Designing a minibinder for a Deinococcus PqqD family protein

Target sequence: MWTADPDVLITDLQDELVLMHARSAQMYRLNDVARTIWQHLPASQETLLQALLTQYEVSPEQAGADLDRLLNELSRLEMVRRT

Starting binder: SDKELKKLLKILSAIVLDLLFDYNALKELIEELKRKGYDDEAKELEKLLHDFKDFIKEFLDLAEAFRAALFDDDGDGGFIYVFGLDRDEEEEEQ

Co-folded model of the target and the binder:
Amino acid sequence: MWTADPDVLITDLQDELVLMHARSAQMYRLNDVARTIWQHLPASQETLLQALLTQYEVSPEQAGADLDRLLNELSRLEMVRRT
Amino acid sequence: SDKELKKLLKILSAIVLDLLFDYNALKELIEELKRKGYDDEAKELEKLLHDFKDFIKEFLDLAEAFRAALFDDDGDGGFIYVFGLDRDEEEEEQ
């Protein structure tokens, strides 16, 4: 189960998302794929994978690899938590 | 020269932060107008919100370019792009 970190501030520009971590004030732009994943939180990784497969023309293998990479990056940046 | 670029990025990051807060405030105003039945006024402000979004995106693009020039870490087609200057990087000023 993945959840958004409560200290993240969000500005949704509709076709991209800007996140700011309140502690560091560092700002990040999320592309359309990352925005889609963020908006499904909280969710299991399986639920997030199905969202990608539904919305994008991508193989399950590619979607799985992309999702792993994205979630690890968001976790490294302290934007999400695994529960 | 990196010191001057970092100073400019610091200013730009502050501007962007203010613009992002203003964007959220405008969205809240639009929602309040809809709740109060001022649908035509809300619709006009939605047009302004769209233009404001495009204006903000120019500043985001600029901040991203300044950061890439300063730190040379423009990722390999990633999902997340770092822009602006965080508090720890601000401490290196002078």

All structures here are computed, and the effect of each replacement is inferred from a prediction of the interface rather than measured.

Step 1. Problem: What does L85M do to the starting binder? Solution: It is predicted to be neutral, so the starting design remains the current lead. The binder's loop residue L85 only grazes target Q26, and methionine makes no lasting contact, so there seems to be little at stake.

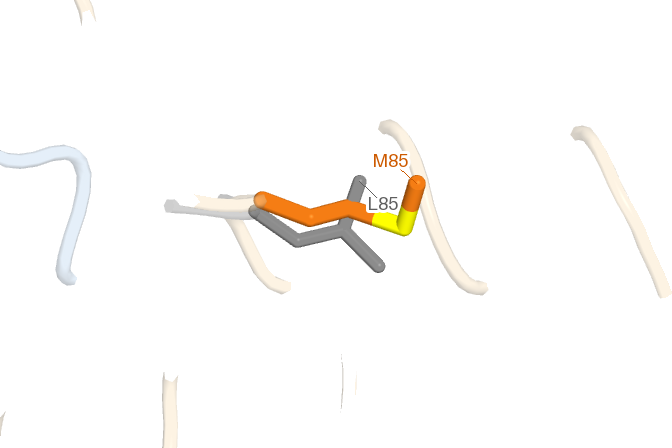
L85M, with no target residue near enough to draw; close-ups show old side chains in gray, new ones in orange and target residues in blue. Only one of the repeated predictions is pictured each time, with dashes for its possible hydrogen bonds; the text follows the consensus of the predictions, so the two can differ.

Step 2. Problem: How does L20F, in the binder's first helix, fare? Solution: It ranks lower and is dropped. Phenylalanine keeps leucine's contacts with target T11 and V18 and adds M27. However, binder N24 loses its hydrogen bonds to target T11 and the I10 backbone, and binder R87 loses its backbone bond to target S24. The larger ring may gain its contact by disturbing these polar pairings.

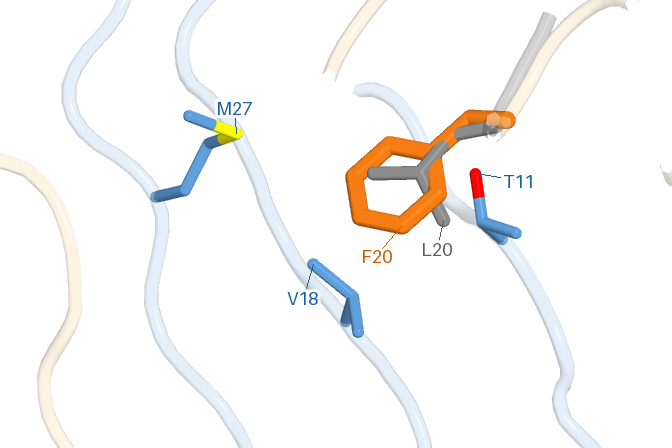
L20F with target T11, V18 and M27.

Step 3. Problem: What follows from I80R, in the binder's strand? Solution: The replacement is predicted to be harmless, but brings no gain and is not kept. Isoleucine nestles against target Y28, L30, L70, E73, L74 and L77, a mostly hydrophobic patch, whereas arginine only brushes Y28, R29 and L30. Binder F79 also loses several contacts. These losses would suggest a penalty, so the contacts do not explain the result.

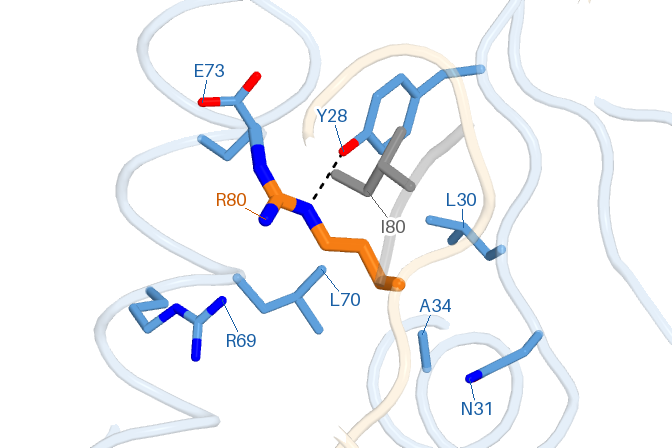
I80R with target Y28, L30, N31, A34, R69, L70 and E73.

Step 4. Problem: What happens when K53R/Y81R/V82K are made together? Solution: The predicted effect is strongly positive, and this becomes the current lead. In the binder's second helix, R53 keeps the contact with target L13 and adds a hydrogen bond to Q14. In the strand, R81 preserves the backbone pairing with target R29, despite bringing like charges close, while K82 still touches target Y28 but leaves Q26. The new hydrogen bond could contribute, but no single replacement can be credited.

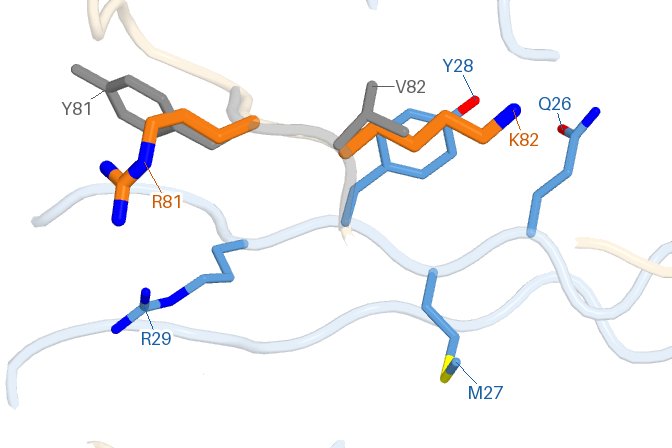
Y81R and V82K with target Q26, M27, Y28 and R29.

Step 5. Problem: How does L20F/D61S/F83L compare with the current lead? Solution: It ranks far lower and is discarded. Binder F20 again reaches target M27, and S61 gives up aspartate's salt bridge to target R29. Binder F83 lies against target V18, M27, Y28 and R29, with a backbone bond to M27; L83 instead bonds to the backbone of R29 and N31. This suggests that the binder has slipped along the target's strand, though the cause could be any of the three changes.

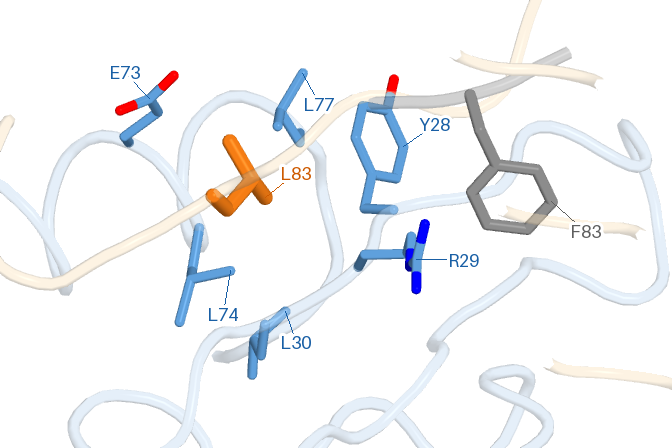
F83L with target Y28, R29, L30, E73, L74 and L77, the old binder overlaid on the new pose.

Step 6. Problem: Does F55K, in the second helix, alter the prediction? Solution: The ranking hardly moves, and the current lead stands. Neither phenylalanine nor lysine at binder position 55 stays in touch with the target, which probably explains why so large a chemical change matters so little.

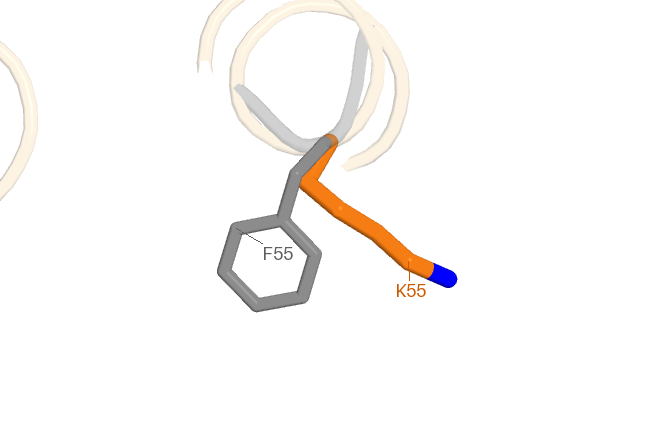
F55K, with no target residue close enough to show.

Step 7. Problem: What is the effect of K82R? Solution: It is predicted to be neutral, and lysine stays. Both residues rest against target Y28, and binder R81 picks up a contact with target R29. Two long, positively charged side chains appear to do the same job beside the tyrosine ring.

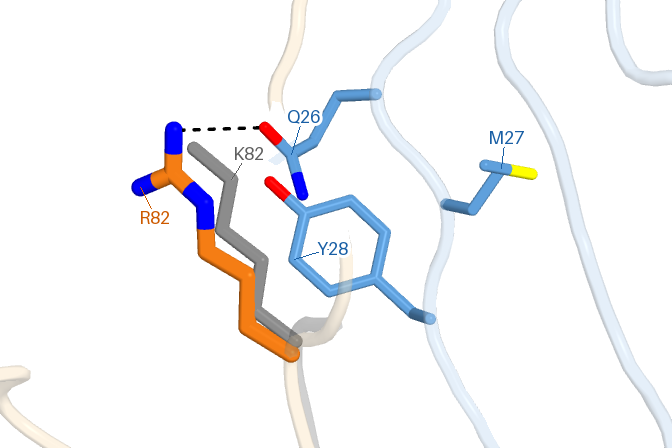
K82R with target Q26, M27 and Y28.

Step 8. Problem: Where does I80F/F83H/L85N leave the design? Solution: The set is predicted to be highly deleterious and is rejected. Binder F80 leaves the hydrophobic patch and only skims target R29 and N31, while H83 and N85 have no persistent contacts. Binder R87 also loses its bonds to the backbone of target R23 and S24. This whole stretch seems to lose its seating, although the replacements' separate shares are unknown.

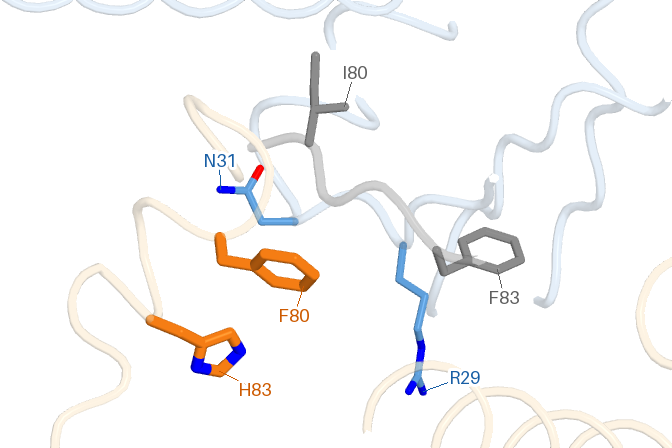
I80F and F83H with target R29 and N31, the old binder overlaid on the new pose.

Step 9. Problem: What comes of lengthening a binder loop residue with D86E? Solution: The change is predicted to be harmless, with no advantage that would carry it forward. Aspartate sits against target Q26, while glutamate lightly touches Q26 and Y28. Binder R87 loses its backbone bond to target S24, so that bond alone appears dispensable.

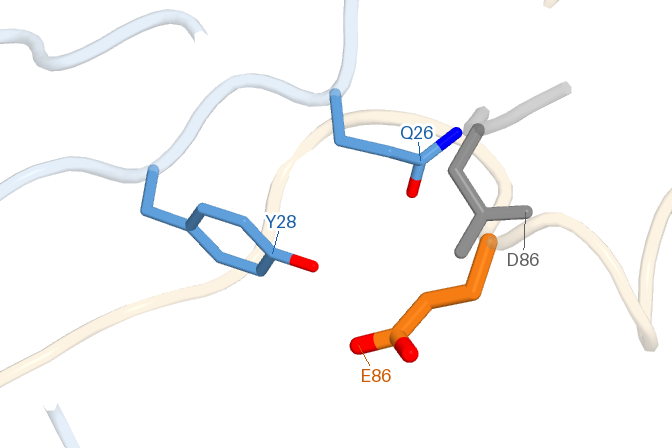
D86E with target Q26 and Y28, the old binder overlaid on the new pose.

Step 10. Problem: And what of L60F/E64D/D86E? Solution: The predicted effect is negative, so the current lead is unchanged. Binder F60 extends leucine's contact with target R29 to L13, E16 and V18. Binder D64 retains the salt bridge to R29, and E86 hydrogen-bonds to target Q26 and Y28. Against these gains, binder D61 loses its bridge to R29, and F83 loses target V18 and Y28. Since D86E alone is neutral, suspicion falls on the helix replacements, perhaps through crowding by the new ring.

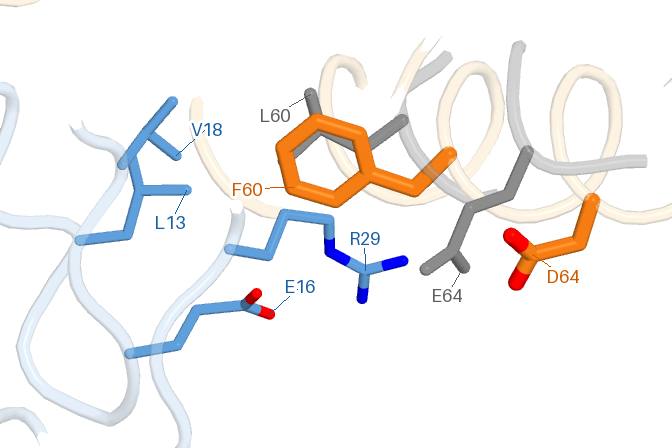
L60F and E64D with target L13, E16, V18 and R29.

Step 11. Problem: How does the design respond to F79D, just before the binder's strand? Solution: This replacement is predicted to be beneficial and joins the current lead. Phenylalanine touches target V33, D66 and L70 and makes a backbone bond with N31. Aspartate gives up the first three contacts, keeps the backbone bond and adds another hydrogen bond to N31, while binder I80 loses target L77. A small polar partner for the asparagine apparently serves better here than a broad nonpolar ring.

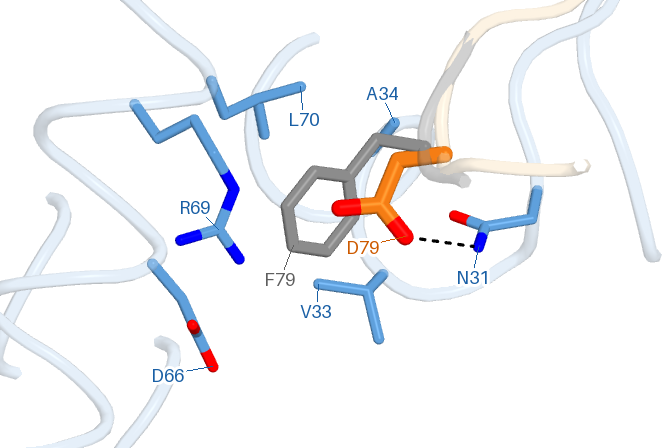
F79D with target N31, V33, A34, D66, R69 and L70.

Step 12. Problem: What does D86T do? Solution: It is predicted to be harmful, and aspartate is retained. Both binder residues lie against target Q26, so the contacts offer no explanation. Losing the negative charge, or placing a branched side chain in the loop, might matter; either idea fits the tolerance of glutamate.

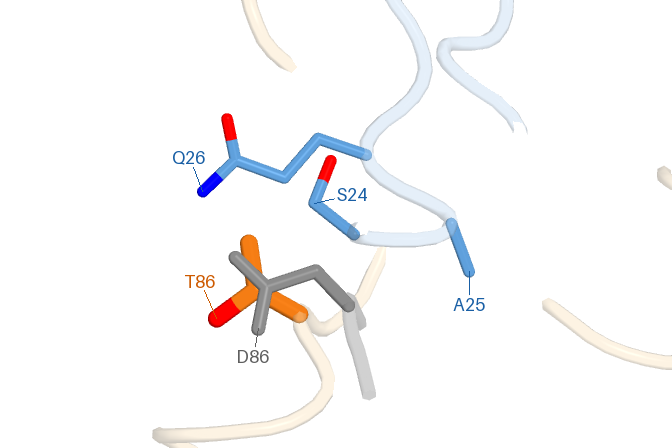
D86T with target S24, A25 and Q26.

Step 13. Problem: How does F21L/N24Q/I80E rank? Solution: It falls far below the current lead and is set aside. Binder L21 loses phenylalanine's contact with target L9, and Q24 fails to reproduce asparagine's hydrogen bonds to target I10 and T11. Binder E80 abandons the hydrophobic patch, where a carboxylate would be poorly suited, and F83 and R87 lose their bonds to the target backbone. Both the first helix and the strand lose contacts, so the penalty cannot be pinned on one position.

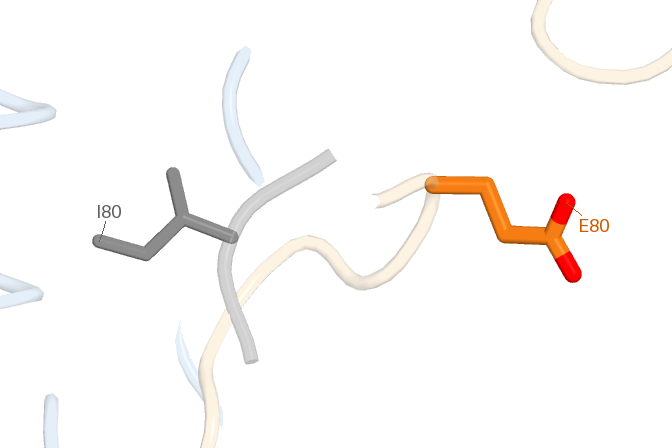
I80E, the old binder overlaid on the new pose, with no target residue near enough to draw.

Step 14. Problem: Does adding a charge with A68E make a difference? Solution: The predicted effect is negligible, and alanine stays. Binder position 68, in the second helix, has no regular contact with the target in either form, so the new charge presumably finds nothing to act on.

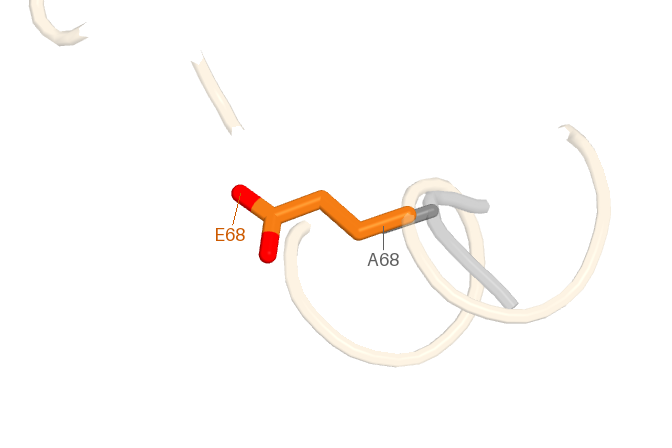
A68E, with no target residue within drawing range.

Step 15. Problem: What results from Y23M/N24Y/K57W? Solution: The combination is predicted to be severely harmful and is not adopted. In the current lead, binder Y23 touches target T11 and L13, N24 hydrogen-bonds to I10 and T11, and K57 forms a salt bridge with D15. The variant cannot be placed reliably on the target, so its contacts cannot be interpreted. Changing three neighbours of the same target segment at once may remove too much of what positions the helices.

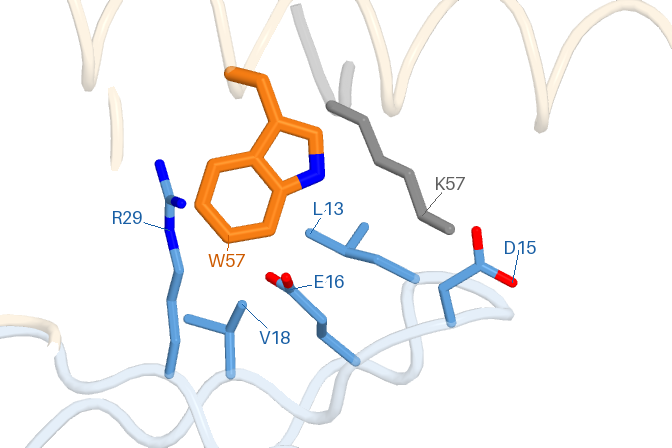
K57W with target L13, D15, E16, V18 and R29.

Step 16. Problem: What is the outcome of D86Y? Solution: It ranks lower, leaving the current lead in place. Tyrosine trades target Q26 for A25 and M27, while binder F83 loses its backbone bond to M27 and R87 loses its bonds to target R23 and S24. The ring may displace the loop. Like threonine, it also lacks the charge shared by aspartate and glutamate.

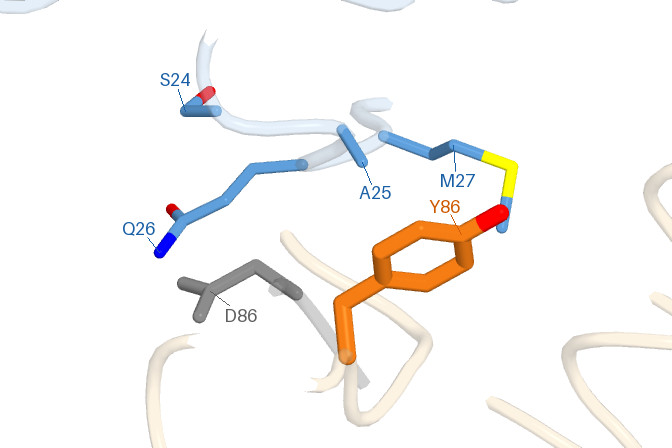
D86Y with target S24, A25, Q26 and M27.

Step 17. Problem: How does the binder fare with I80L/R81I/F83Y? Solution: The predicted effect is strongly negative, and none of these is kept. Binder L80 holds most of the hydrophobic patch but loses target Y28. Binder I81 keeps the backbone pairing with target R29 and removes the clash of like charges. Binder Y83 gains a hydrogen bond to R29 but loses target V18, and R87 detaches from target R23 and S24. These modest shifts only partly account for so large a drop, and none of the replacements is isolated.

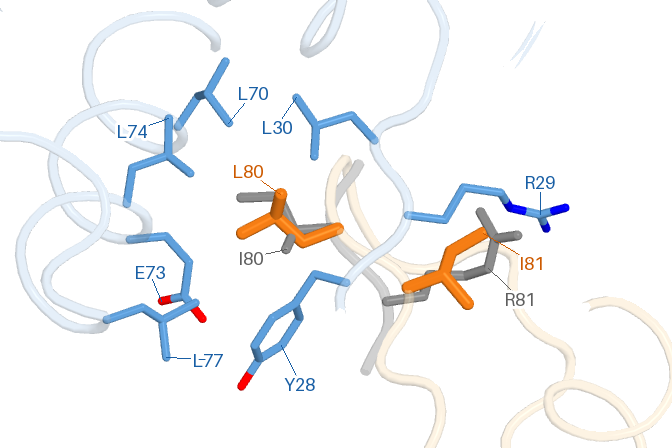
I80L and R81I with target Y28, R29, L30, L70, E73, L74 and L77.

Step 18. Problem: What does K57W do on its own? Solution: It is predicted to be deleterious, so lysine remains. Tryptophan touches target L13 and D15 but loses the contact with E16 and cannot form the salt bridge to D15. Binder R81 gains a bridge to target E16, apparently without making up the loss. This acidic loop seems to prefer a positive partner at binder position 57. The penalty is smaller than in step 15, suggesting that Y23M/N24Y adds to it there.

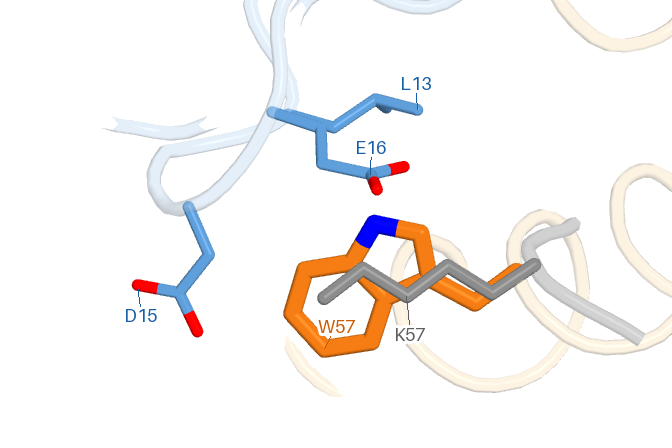
K57W with target L13, D15 and E16.

The best design overall carries K53R/F79D/Y81R/V82K, from steps 4 and 11. It ranks far above the starting binder, and its interface is predicted with confidence.

Final binder: SDKELKKLLKILSAIVLDLLFDYNALKELIEELKRKGYDDEAKELEKLLHDFRDFIKEFLDLAEAFRAALFDDDGDGGDIRKFGLDRDEEEEEQ

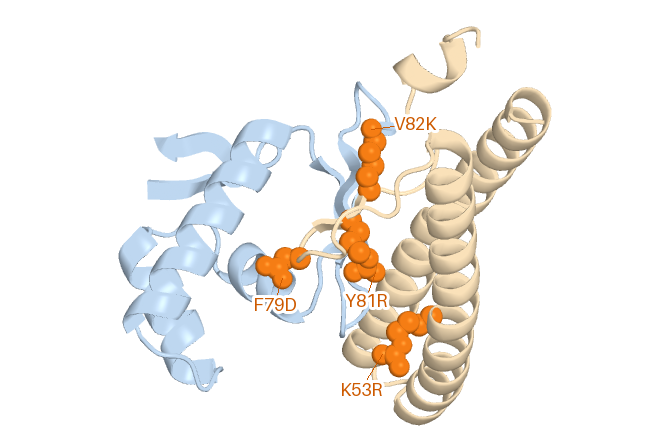
The whole final complex, with the target in pale blue, the binder in pale orange and side chains that differ from the start as orange spheres.

What, then, does this target want? The predictions favor a binder whose residues 79 to 83 pair with the backbone of target N31, R29 and M27. A small polar aspartate at binder position 79 is preferred to phenylalanine, and lysine or arginine serves at 82. Binder R53, R81 and K82 are supported only as a group. Binder I80 and F83 supply the hydrophobic contacts, but the evidence for keeping them comes from combined replacements, and I80R alone is tolerated. Binder position 86 does best with an acidic side chain.

On the helices, the favored designs keep binder L20 against target T11 and V18, with N24 hydrogen-bonding to I10 and T11. They match the target's charges, placing binder K57 beside target D15 and binder D61 and E64 beside target R29. Binder positions 55, 68 and 85 show little response to the single replacements tried. The predictions argue against threonine at binder position 86 and against large aromatic rings at 20, 57 and 86, where new contacts come at the expense of existing hydrogen bonds or salt bridges.